User: The target is a UPF0033 domain-containing protein from Gammaproteobacteria.

Target sequence: MSQDITDATNPAVFIDAKGLKCPMPVIKLQQAIRTQPNGQVVAIECTDLSAEKDIGSWCRVNKHEFIKVESCDFGIICWVKVIKLTAP

Starting nanobody sequence: EVQLVESGGGVVQPGGSLRLSCAASGFTLPIDTMYWYRQAAGIERELIASISIGGTPNFVDSVKGRFTISRDNSENTMYLQMNSLRAEDTGLYYCAAITPLKGRPGLRLMYWGQGTLVTVSS

Model: Every structure and every effect on binding described here is predicted by computation, not measured.

User: What does I98H in the nanobody do as a first step?

Model: I98H is predicted to weaken binding greatly. In the parent, this CDR3 isoleucine rests against F14 on a target strand, while the histidine variant cannot be placed reliably on the target. A polar ring is probably a poor replacement for an aliphatic partner of F14. I98 stays.

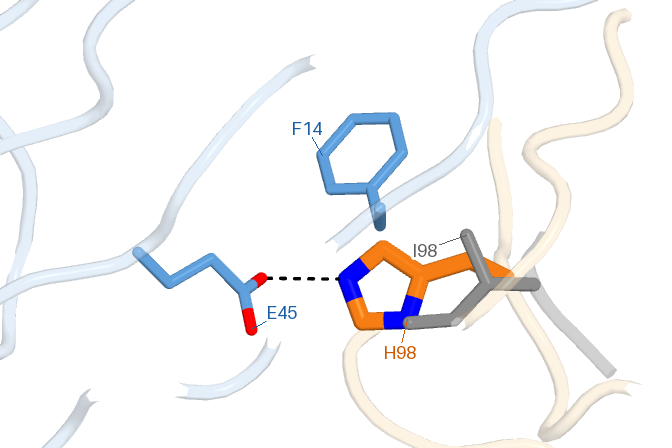
I98H is shown with target F14 and E45, with the old side chain in gray, the new one in orange and target residues in blue. These views use one predicted model apiece and draw its polar contacts as dashes; the text counts only contacts that most of the models share.

User: What about N58A in CDR2?

Model: N58A ranks far better and becomes the parent. The asparagine lies against D73 and F74 in a target loop, whereas the alanine touches only F74. A methyl group may suit that aromatic ring better than an amide, which is costly to take out of water.

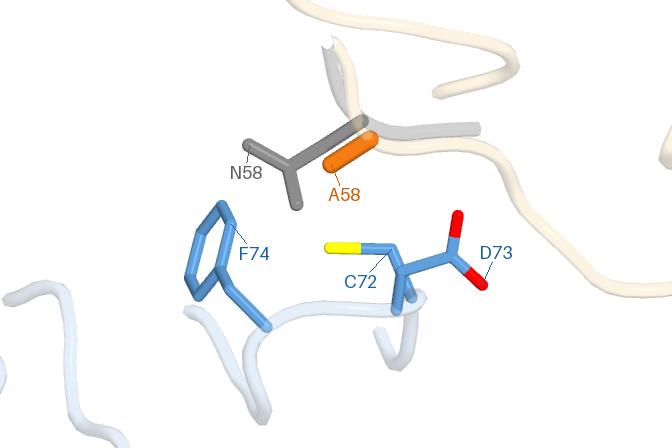
N58A is shown with target C72, D73 and F74.

User: How does F59W, next door, compare?

Model: F59W is inferior by the score, so F59 stays. Either residue hydrogen-bonds to target D73 through its backbone, and the variant adds a contact between binder M110 and target W79. These contacts do not explain the decline.

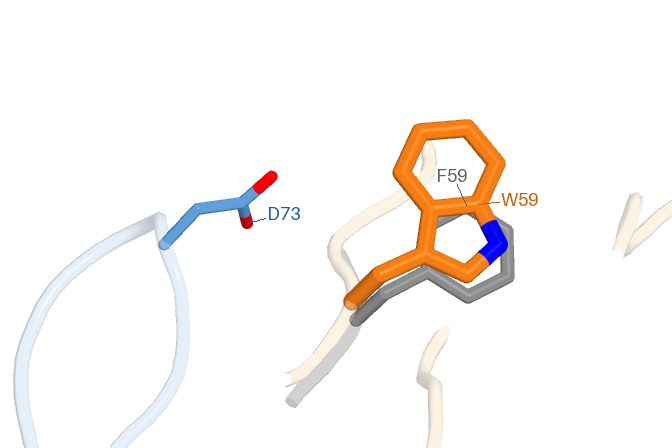
F59W is shown with target D73.

User: And G106D in CDR3?

Model: G106D is expected to enhance affinity and is carried forward. The glycine only grazes target F14, I15 and D16, and the aspartate only grazes F14. No new contact accounts for the gain, though replacing a flexible glycine might steady the loop.

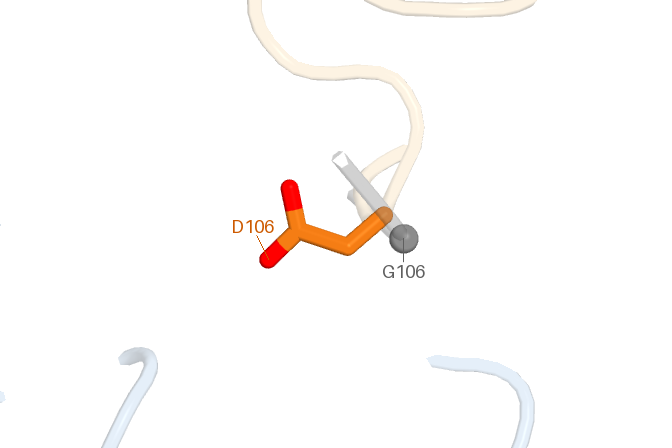
G106D is shown with no target residue near enough to draw.

User: What happens with L109Y?

Model: L109Y ranks far worse and is dropped. The CDR3 leucine sits against P11 in a target loop, but with tyrosine the prediction settles on no dependable arrangement. The large, rigid ring may be hard to fit there.

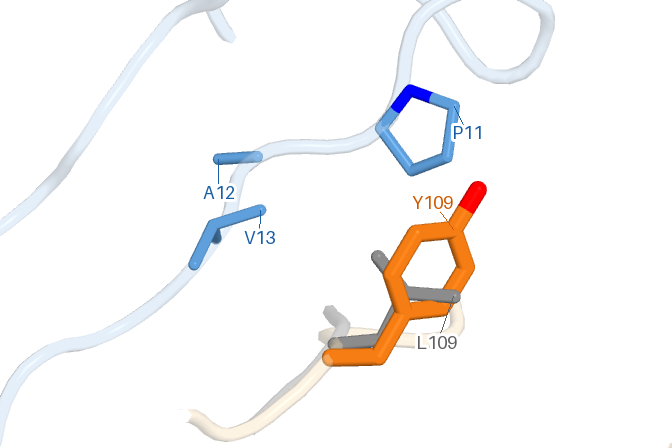
L109Y is shown with target P11, A12 and V13.

User: What does the substitution L107I do?

Model: L107I is expected to reduce affinity sharply, so the parent stands. Both isomers touch target V13, but the contacts elsewhere change. Binder L109 trades target P11 for V13, binder E44 leaves target S2, and binder Y35 meets target F14. Branching closer to the backbone may alter how CDR3 sits.

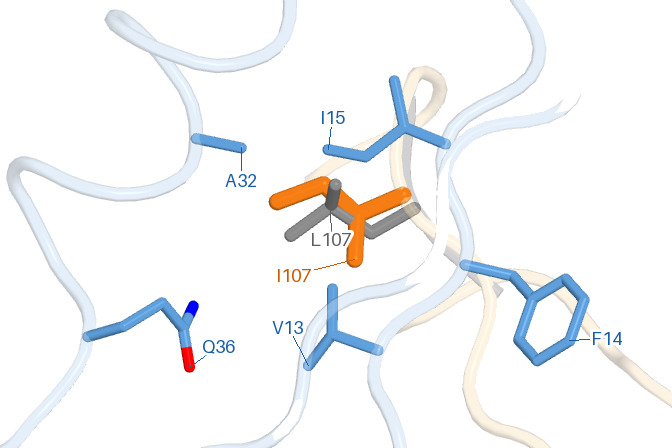
L107I is shown with target V13, F14, I15, A32 and Q36.

User: How does F59Y fare?

Model: F59Y ranks about the same, and the parent keeps F59. The backbone hydrogen bonding to target D73 persists, and the added hydroxyl finds no target partner.

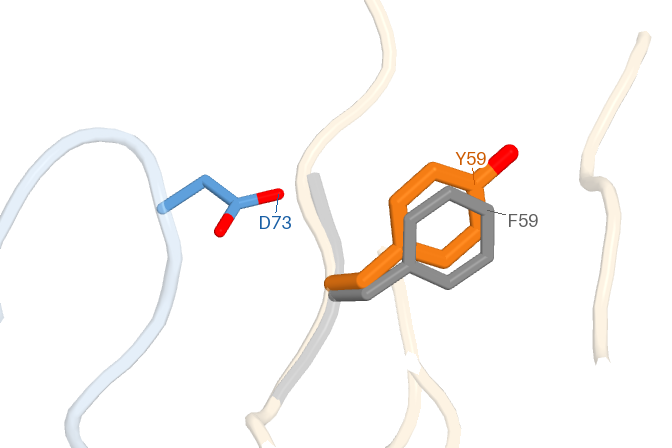
F59Y is shown with target D73.

User: What about L109W?

Model: L109W is far inferior by the score and is not kept. Where leucine touches target P11, tryptophan spreads across P11, A12 and V13. Binder Y35 and M110 gain contact with target F14 and W79 respectively, while binder E44 loses target S2. Together with L109Y, this suggests that a bulky aromatic fits poorly here even when it covers more surface.

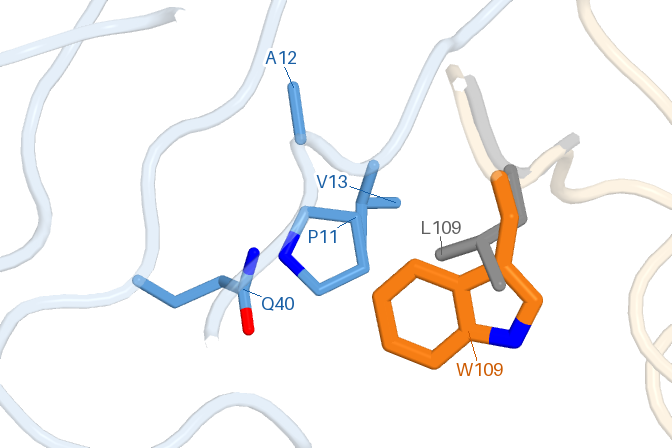
L109W is shown with target P11, A12, V13 and Q40.

User: And R108Y, also in CDR3?

Model: R108Y is predicted to weaken binding substantially, so R108 stays. Like arginine, tyrosine lies against target F14 and makes a main-chain hydrogen bond with it. However, the nanobody moves on the target, and binder E44 and L109 lose their contacts with target S2 and P11. The ring may fit only at the expense of the wider interface.

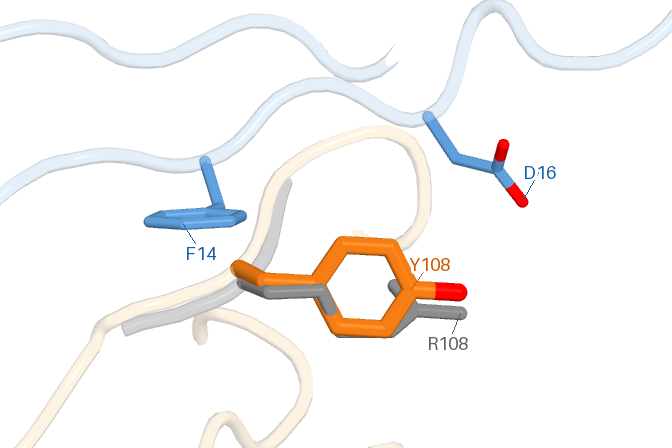
R108Y is shown with target F14 and D16.

User: What does L101I do?

Model: L101I is predicted to strengthen binding and joins the parent. This CDR3 leucine has no consistent contact with the target, whereas isoleucine reaches target V13. Its different branching probably brings nonpolar surface against the valine.

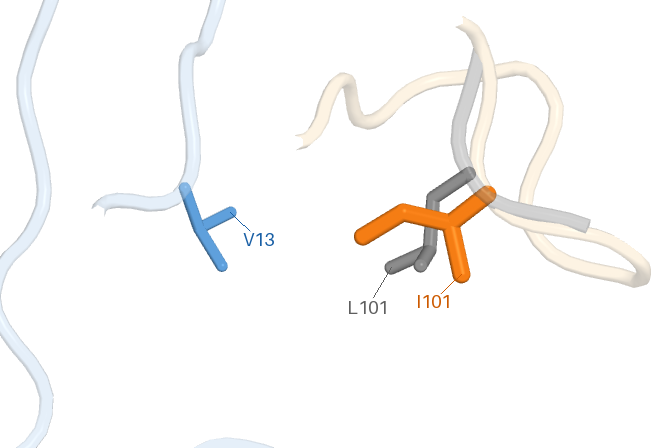
L101I is shown with target V13.

User: How does I98Y compare with that parent?

Model: I98Y ranks far worse and is set aside. Tyrosine keeps the contact with target F14 and also reaches target E45, forming a hydrogen bond. The contacts alone do not explain the loss, but both histidine and tyrosine do badly here, which suggests a preference for an aliphatic side chain over a polar ring.

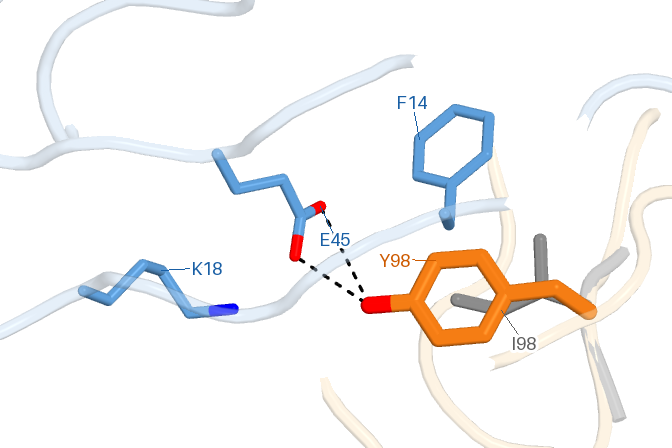
I98Y is shown with target F14, K18 and E45.

User: What about S50F in CDR2?

Model: S50F is expected to reduce affinity greatly, so S50 stays. The serine only brushes target F74, and the phenylalanine variant has no trustworthy placement on the target. There may be too little room for a ring.

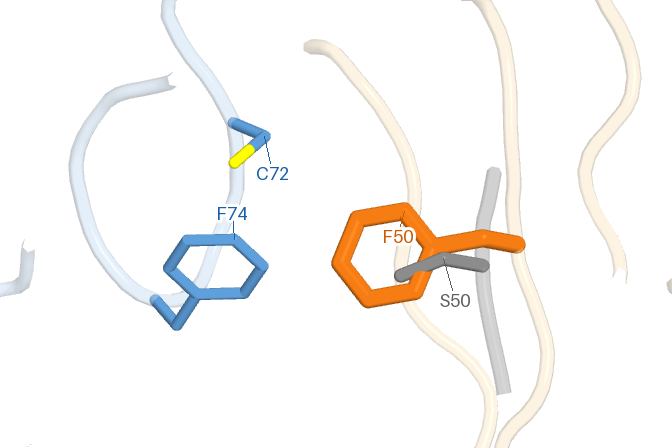
S50F is shown with target C72 and F74.

User: What happens with A58R?

Model: By the score, A58R is far inferior, and alanine remains. Arginine touches target D73 in addition to F74, but forms no salt bridge with it. Binder M110 gains target W79, while binder E44 loses both its contact with target S2 and its salt bridge to target K68. Since alanine also outranks asparagine, this position seems to prefer something small and nonpolar.

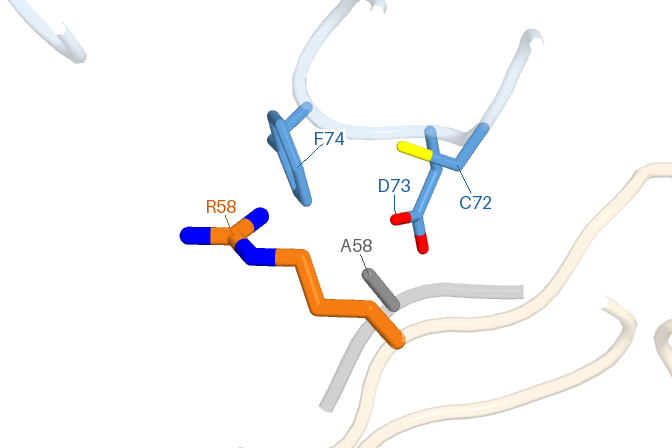
A58R is shown with target C72, D73 and F74.

User: And the substitution L109Q?

Model: L109Q leaves predicted binding essentially unchanged, and the parent keeps leucine. Glutamine rests against target P11 as leucine does. Set beside the tyrosine and tryptophan variants, this suggests that size and shape matter more here than polarity.

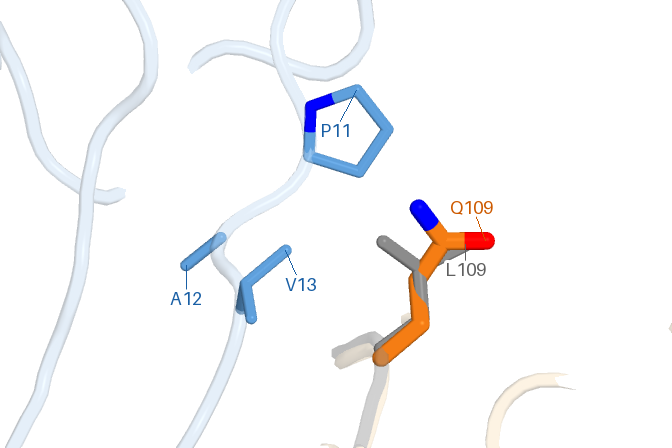
L109Q is shown with target P11, A12 and V13.

User: How does L107N fare?

Model: L107N ranks worse and is not adopted. Asparagine retains the contact with target V13, but binder R104 loses its hydrogen bond to T35 on a target helix. An amide is probably a poorer partner for valine, and the L107I step suggests that leucine's shape matters as well.

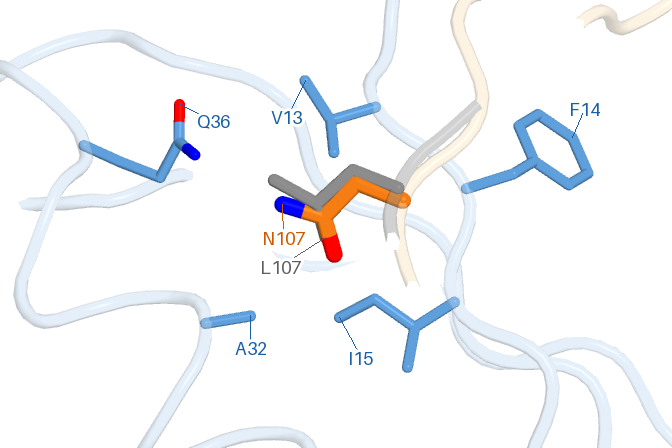
L107N is shown with target V13, F14, I15, A32 and Q36.

User: What does S50D do?

Model: S50D is predicted to weaken binding severely, so the parent is unchanged. Serine lies at the edge of target F74, and with aspartate no reliable complex emerges. Burying a charge there may be costly, though crowding could account for both this result and S50F.

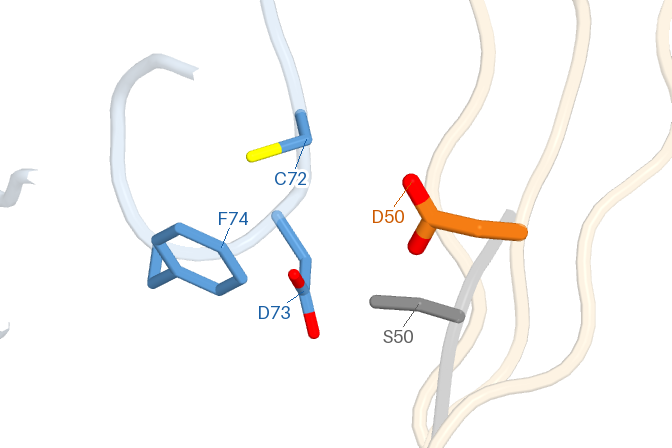
S50D is shown with target C72, D73 and F74.

User: Which design is best overall?

Model: The design carrying N58A, L101I and G106D is best. It ranks far better than the start, and its interface is predicted with confidence.

Final sequence: EVQLVESGGGVVQPGGSLRLSCAASGFTLPIDTMYWYRQAAGIERELIASISIGGTPAFVDSVKGRFTISRDNSENTMYLQMNSLRAEDTGLYYCAAITPIKGRPDLRLMYWGQGTLVTVSS

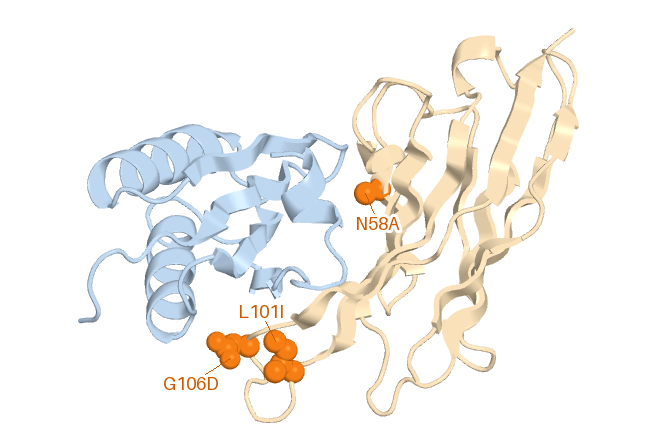
The whole final complex is shown with the target in pale blue, the binder in pale orange and the side chains that differ from the start as orange spheres.

User: What does this target want from a binder?

Model: The predictions favor a CDR3 that runs along target P11 to F14, held by backbone hydrogen bonds from binder R108 to target F14 and from binder M110 to target A12. Nonpolar side chains cover this stretch, with binder I98 and M110 on target F14, and binder I101 and L107 on target V13. Binder position 109 accepts leucine or glutamine against target P11, and aspartate is preferred to glycine at binder position 106 for reasons that remain unclear.

At the target loop from C72 to F74, they favor small binder residues, A58 and S50, with phenylalanine or tyrosine at 59, whose backbone bonds to target D73. The modelled interface also includes polar links from binder Y35, Y37, E44 and R104 to target E45, E70, K68 and T35 respectively. Binder L47 and V60 rest on target C72, and binder R45 and W112 on target T6, though no step tests these supporting positions directly.

The predictions disfavor polar rings at binder position 98, bulky aromatics at 50, 108 and 109, tryptophan at 59, aspartate at 50, longer polar residues at 58, and isoleucine or asparagine at 107. Fit appears to matter more than added contact, and even the choice between leucine and isoleucine depends on the position.